Mutating a minibinder against a bS18 alanine N-acetyltransferase

The target is [ribosomal protein bS18]-alanine N-acetyltransferase from unclassified candidate division Zixibacteria, or possibly one domain of it: MEVVIERMTESDLDGVVEIEKAVFADPWPKRAFKYDLSSDYSLPLAAKVENSVVGYASVYFVMDEMQIGNIAVAPGFQHRGIGAKMIRYIIDEAKRLKIARIYLEVRQSNENAQKLYLKFGFVISGRRRLYYSNPTEDALIMVKEIS

The starting design is a 94-residue minibinder: MDEEREEELDKAVALAALMFLKEQQKLGSSLNYDSLLDAFEELMKEDEDLFSKQKNGAVRIMRKIIKEFGLSKEEFVEAFKEQLKEILDIFSED

The predicted pose of the binder on its target:
């Protein structure tokens, strides 16, 4: 199975929205993703298998800081290293953009995602109490320094 | 400020507004202009205290924009309100 990570395009939006609805309780509308496509401070990514969208990432940056807003893999394609491939791509782009730090938030209960981020050199830098809804849950703030 | 630099500012402030709105959505806040504006104004009233906490990704970005473009807080607040309204229209359209 060959997974291609590339910048999201308008033709990807329906697949991205389908994943968003399947993974998140409060899905973003299609127009919000479309807005990202034209932003100079956005790095919207699609993960594809045979031109079908199987994952996406919403990534933002300004000056020397980057924020992973969302990263998601379609339920039928999880646990196949697709998330790791997207994180690798993001880190490589951060180096090209001369980013100093990448930030993200993750549910305290999401131990699998936390372990993945730790493997890529993210460390826990803080906690936001009651940050998530549906259900209500704390977030861990994780940061990776780019040297 | 020339036209190209002002466009860069608009885009950066729009990103800050988008991140703020996403933050409020994660908190379960009502996503209407009046509620978001109230939340933003509370955030800006406690500027020094809140910025020192490093708990809000949107605030971190706002401070970097203010510094990069040499804005006063008042200039940033006005630009942010304009972009927040535009970003909200995106989320409210069918």
């Amino acid at each position: 199975m060959e997974v291609v990570i590339e910048r999201m395009t308008e033709s990807d939006l329906d697949g991205v929205v389908e994943i968003e609805k399947a993974v998140f309780a409060d899905p973003w509308p299609k127009r919000a993703f479309k807005y990202d496509l034209s932003s100079d401070y956005s790095l919207p990514l699609a993960a594809k298998v045979e031109n079908s969208v199987v994952g996406y990432a919403s990534v933002y940056f300004v000056m020397d800081e980057m924020q992973i807003g969302n990263i998601a893999v379609a339920p039928g394609f999880q646990h196949r290293g697709i998330g790791a491939k997207m994180i690798r791509y993001i880190i490589d782009e951060a180096k090209r953009l001369k980013i100093a730090r990448i930030y993200l938030e993750v549910r305290q209960s999401n131990e699998n995602a936390q372990k993945l981020y730790l493997k890529f050199g993210f460390v826990i830098s803080g906690r936001r109490r009651l940050y998530y809804s549906n259900p209500t849950e704390d977030a861990l703030i994780m940061v990776k320094e780019i040297s | 400020m020339d036209e190209e630099r002002e466009e860069e500012l608009d885009k950066a402030v729009a990103l800050a507004a988008l991140m703020f709105l996403k933050e409020q959505q994660k908190l379960g806040s009502s996503l209407n202009y009046d509620s978001l504006l109230d939340a933003f104004e509370e955030l800006m009233k406690e500027d020094e205290d809140l910025f020192s906490k490093q708990k809000n990704g949107a605030v971190r970005i706002m401070r970097k924009i203010i510094k990069e473009f040499g804005l006063s807080k008042e200039e940033f607040v006005e630009a942010f309100k304009e972009q927040l309204k535009e970003i909200l229209d995106i989320f409210s359209e069918d």

The target site combines aromatic residues (Trp28, Tyr35, Tyr41, Tyr60, Tyr103, Tyr131), nonpolar Val62 and Met63, acids (Asp26, Asp36, Asp40, Asp64, Glu65) and basic Arg31 and Arg128. The binder meets it with its first, fourth and fifth helices. Every structure and every effect on binding described here is predicted by computation, not measured. All mutations are in the binder, and the starting design serves as the best design so far until a mutant outranks it.

What does K55I do in a binder loop?

Result: The mutant ranks about the same. Lys55 only grazes target Arg128 and Ile141, whereas isoleucine settles against Ile141. The nonpolar pairing brings no clear benefit and is not kept.

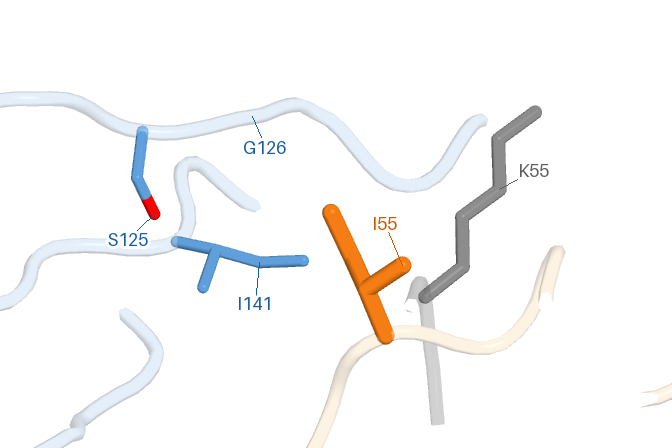
K55I near target Ser125, Gly126 and Ile141, with the old side chain gray, the new one orange and target residues blue. Only one of the repeated predictions is pictured each time, with dashes for its possible hydrogen bonds; only those that persist from model to model count as bonds in the text.

How does K11R fare on the first helix?

Result: The modelled interface is essentially unchanged. Like lysine, arginine forms a salt bridge with target Asp40 and lies against target Tyr41. Either long, positive side chain seems to serve, and Lys11 stays.

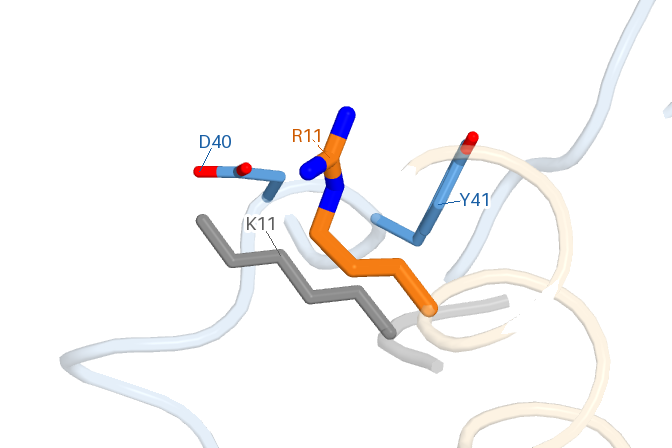
K11R beside target Asp40 and Tyr41.

What happens with the combination K11R/K55W?

Result: By the score, it is level with the starting design. Arg11 keeps the salt bridge to target Asp40 but loses the packing against Asp40 and Tyr41. Despite its bulk, Trp55 only skims target Arg128 and Ile141, as lysine does. Neither mutation is kept.

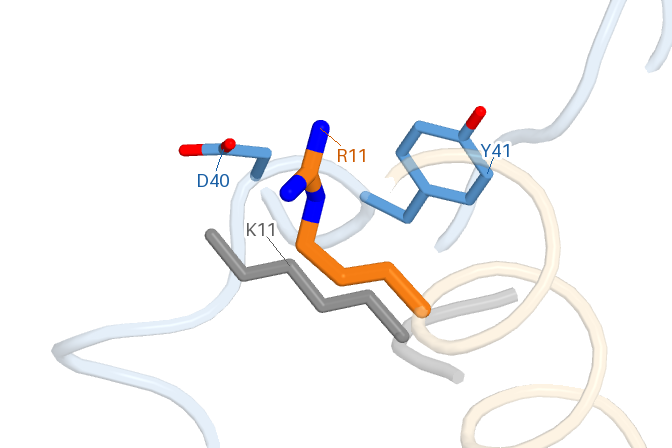
The K11R mutation of this pair, with target Asp40 and Tyr41.

What does R60E/I61L do on the fourth helix?

Result: The pair is predicted to destabilize the complex and is dropped. Arg60 forms a salt bridge with target Glu65 and rests on target Tyr103, while Glu60 finds no lasting partner. Leu61 still meets target Val62. Placing an acid near Glu65 is a plausible cause, although the altered shape at binder position 61 may contribute.

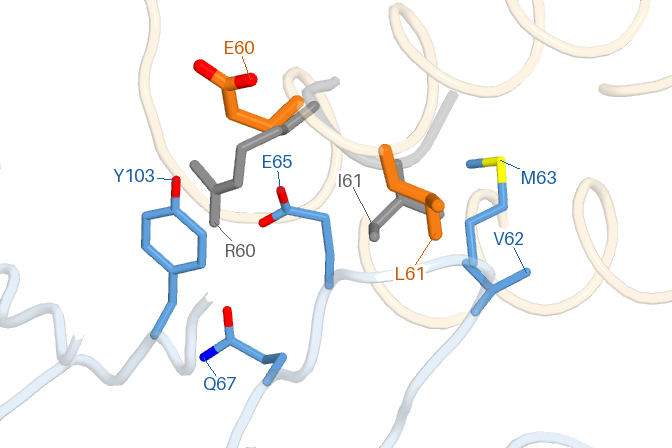
R60E/I61L among target Val62, Glu65, Gln67 and Tyr103.

How does L27R/R60Y compare?

Result: It ranks about the same and is not adopted. Arg27 stays against target Tyr131, as leucine does, and adds hydrogen bonds to target Ser133 and the Tyr131 backbone. Tyr60 replaces the salt bridge to target Glu65 with a hydrogen bond and leaves Tyr103. Binder Lys11 also loses target Asp40 and Tyr41, so gains and losses may cancel.

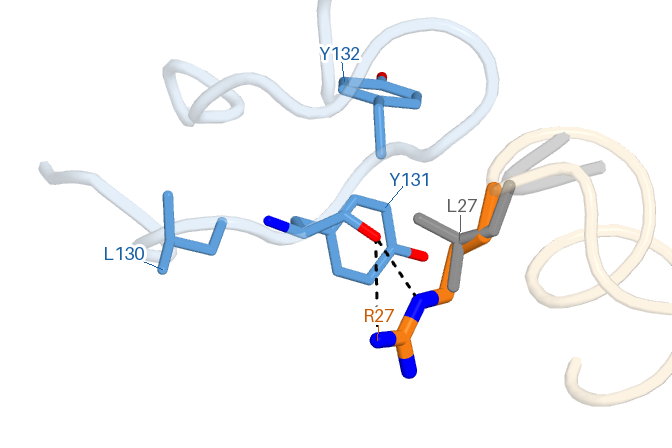
L27R by target Leu130, Tyr131 and Tyr132, with the old binder laid onto the new pose.

What comes of Q25S/R60L?

Result: The ranking holds steady, and the starting design stays. The short Ser25 loses glutamine's hydrogen bond to target Trp28 and hardly reaches Asp26. Leu60 retains target Tyr103 but cannot form a salt bridge with Glu65. That bridge appears dispensable here, perhaps because binder Met19 and Lys22 gain contact with target Tyr60.

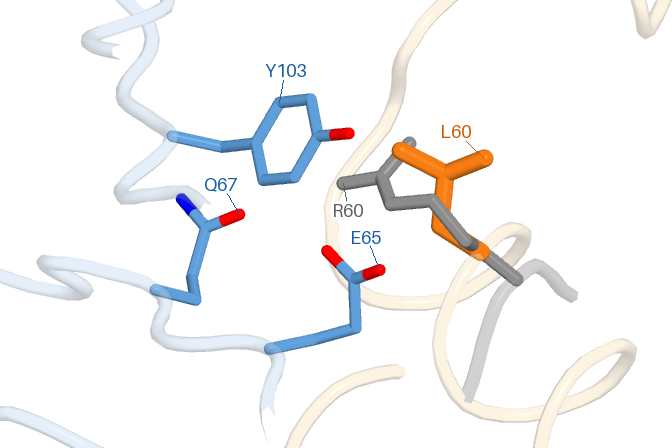
R60L with target Glu65, Gln67 and Tyr103.

What is the effect of L18Q, on the first helix?

Result: The modelled interface improves, making this the best design so far. Leu18 sits among target Trp28, Tyr35 and Tyr60. Glutamine keeps both tyrosines and adds hydrogen bonds to target Asp36 and Tyr60, while binder Leu21 and Gln25 take up the packing against Trp28. The amide probably suits this spot because the aromatic surface is edged with polar groups that leucine cannot satisfy.

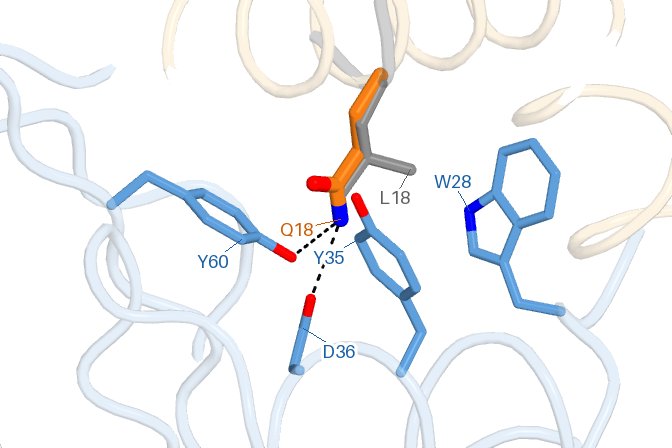
L18Q among target Trp28, Tyr35, Asp36 and Tyr60.

With Gln18 in place, what does R60K/I61S do?

Result: This mutant ranks far worse and is discarded. Lys60 still touches target Tyr103 but, despite its charge, loses arginine's salt bridge to Glu65 and hydrogen bond to Gln67. Ser61 remains against target Val62 with much less nonpolar surface to offer. Farther away, binder Lys26 lets go of target Tyr131 and Ser133. Either mutation, or both, could be responsible.

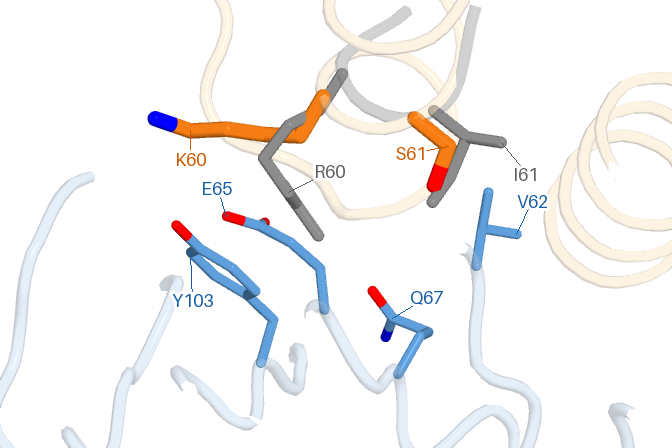
R60K/I61S near target Val62, Glu65, Gln67 and Tyr103.

How does the fifth helix take I90L?

Result: The mutant is inferior by the score, so Ile90 stays. Both isomers contact target Tyr35 and hydrogen bond through their backbone to target Arg31, so their own contacts do not explain the drop. Indirect shifts may matter: binder Leu21 loses target Trp28, and binder Phe91 trades target Tyr35 for Pro29.

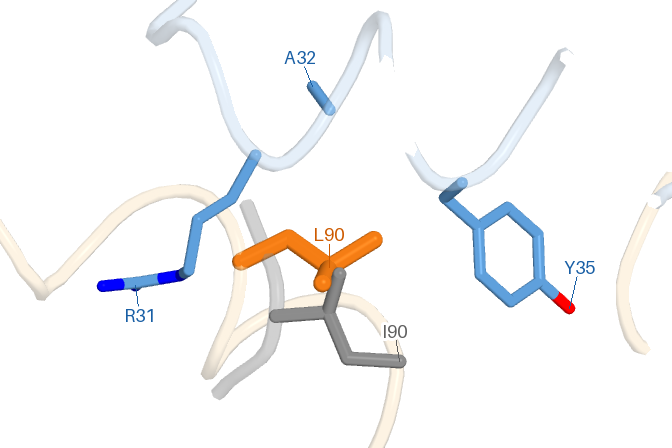
I90L beside target Arg31, Ala32 and Tyr35.

What follows from K22I/Q25K, which moves a positive charge along the first helix?

Result: The pair is predicted to stabilize the complex and joins L18Q in the best design so far. Ile22 gives up lysine's hydrogen bond to target Tyr60 and nestles against both that ring and Trp28. Lys25 loses glutamine's hydrogen bond to target Trp28 but still lies along the ring, keeps the hydrogen bond to the target Asp26 backbone, and adds a salt bridge with its side chain. A nonpolar group by the rings and a charge by the acid both seem well matched, though neither is tested alone.

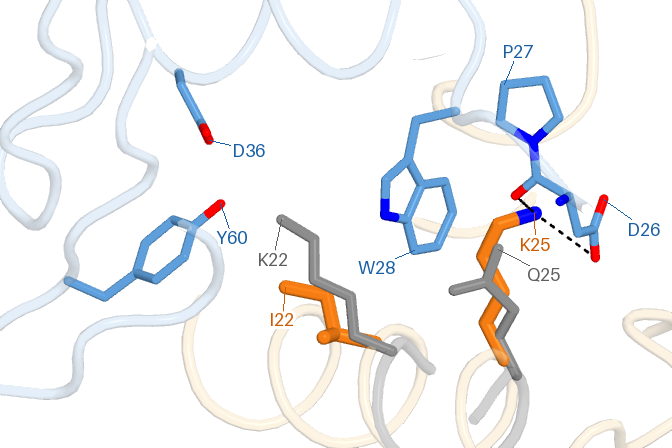
K22I/Q25K with target Asp26, Trp28, Asp36 and Tyr60.

How does A12E/E68K fare?

Result: It ranks better, and both mutations are carried forward. Ala12 scarcely reaches target Tyr41, whereas the longer Glu12 contacts both Tyr41 and Val62. Lys68 touches target Met63 just as glutamate does. The gain could come from fuller packing at binder position 12, from a charge at 68 better suited to the acidic stretch around target Asp64, or from both.

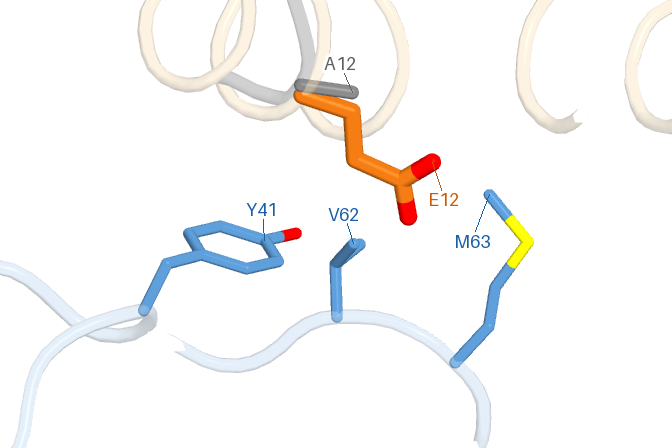
A12E next to target Tyr41, Val62 and Met63.

What happens with M19V/R60L?

Result: The modelled interface deteriorates sharply, and the pair is rejected. Met19 reaches target Tyr60 and Gln67, while the shorter valine holds neither. Leu60 stays against target Glu65 and Tyr103 but lacks the salt bridge to Glu65 and the hydrogen bond to Gln67. Since R60L is tolerated alongside Q25S, suspicion falls on M19V, but the background differs and Arg60 may matter more here.

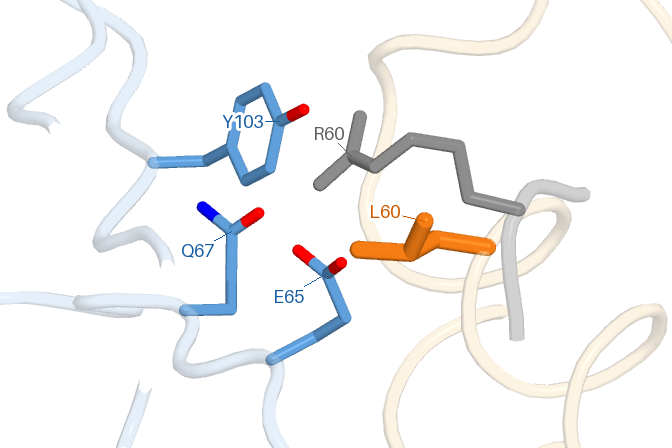
The R60L mutation of this pair, facing target Glu65, Gln67 and Tyr103.

What does D47P do in a binder loop?

Result: The ranking is about the same. Neither aspartate nor the more rigid proline makes lasting contact with the target, which fits the neutral outcome. Asp47 stays.

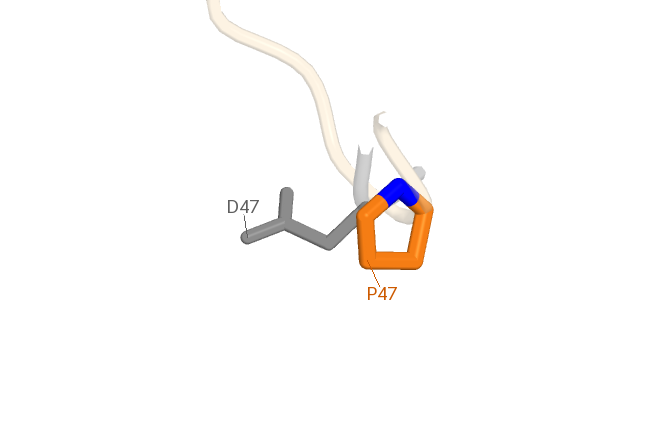
D47P, with no target residue close enough to be drawn.

How does L21V/L27I compare?

Result: It is on a par with the best design so far and is not kept. Val21 loses leucine's contact with target Trp28, while Ile27 preserves both the packing and the backbone hydrogen bond with target Tyr131. Binder Lys25, Ile90 and Phe91 also shed some contact without evident cost, suggesting that not every modelled interaction carries much weight.

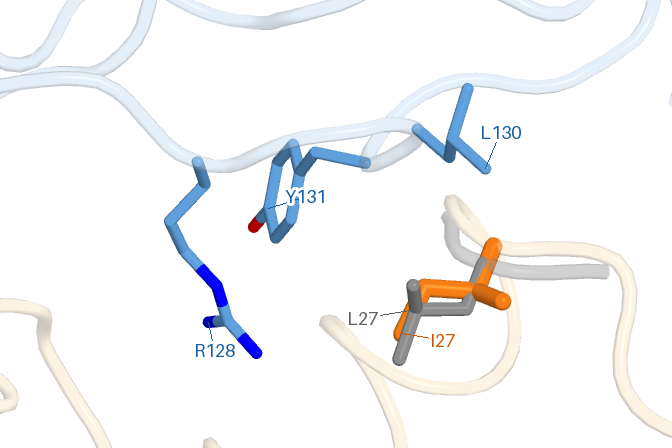
L27I near target Arg128, Leu130 and Tyr131.

What is the effect of G57A/F91Y?

Result: Predicted stability is little changed, so neither mutation is adopted. Gly57 only brushes target Gln67 and Arg128, whereas alanine meets Gln67 as binder Met19 loses it. Tyr91 keeps phenylalanine's contacts with target Trp28, Ala32 and Tyr35, and its backbone gains a hydrogen bond to Arg31. Either ring seems to fit.

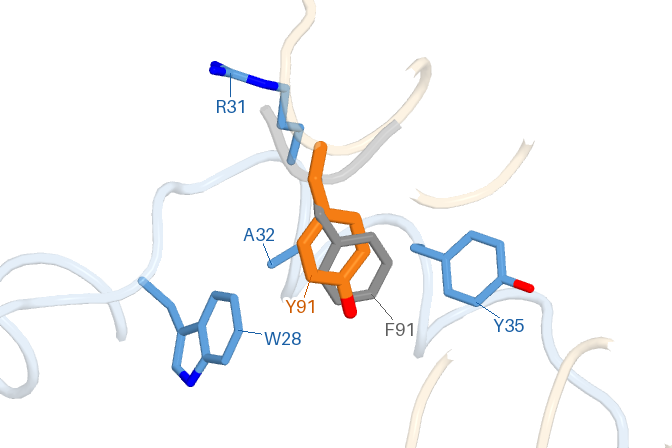
F91Y among target Trp28, Arg31, Ala32 and Tyr35.

What does L15G do on the first helix?

Result: The mutant ranks worse, and Leu15 stays. Leucine lies among target Tyr41, Tyr60 and Val62, a surface that glycine hardly reaches. Binder Lys11 and Glu12 also lose Tyr41, and Lys11 loses its salt bridge to target Asp40. The missing nonpolar bulk, perhaps with glycine's tendency to loosen helices, appears to outweigh new contacts between Glu12 and target Met63.

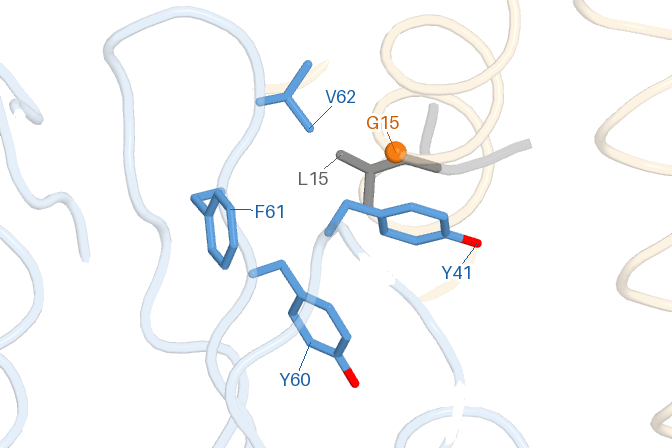
L15G with target Tyr41, Tyr60, Phe61 and Val62.

Which design comes out best overall?

The design carrying A12E/L18Q/K22I/Q25K/E68K ranks far better than the start and has a confidently predicted interface: MDEEREEELDKEVALAAQMFLIEQKKLGSSLNYDSLLDAFEELMKEDEDLFSKQKNGAVRIMRKIIKKFGLSKEEFVEAFKEQLKEILDIFSED

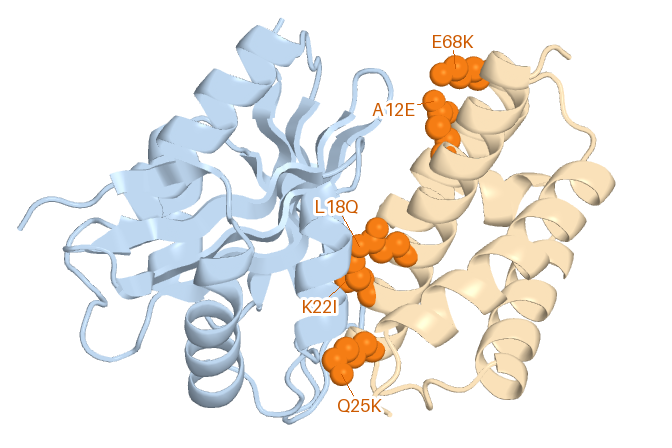
The whole final complex, with the target pale blue, the binder pale orange and side chains that differ from the start as orange spheres.

What does this target want from a binder?

Along the first helix, the predictions favor substantial nonpolar side chains: Leu15 against target Tyr41, Tyr60 and Val62, Met19 reaching Tyr60 and Gln67, and Ile22 against Trp28 and Tyr60. Among these they favor polar residues that meet the target's acids, with Gln18 at Asp36, Lys25 at Asp26, and lysine or arginine at position 11 by Asp40. Glu12 and Lys68 are favored as a pair, as are Ile22 and Lys25. Only the benefit of Gln18 is isolated.

Elsewhere, the favored design keeps Arg60 by target Glu65, Ile61 on target Val62, and Ile90 with an aromatic residue at 91 by target Tyr35. The mutations tried at binder positions 21, 27, 47, 55 and 57 make little difference. The predictions argue against glycine at 15 and leucine at 90, and against replacing Arg60 together with either Ile61 or Met19, even when charge or nonpolar character is partly conserved.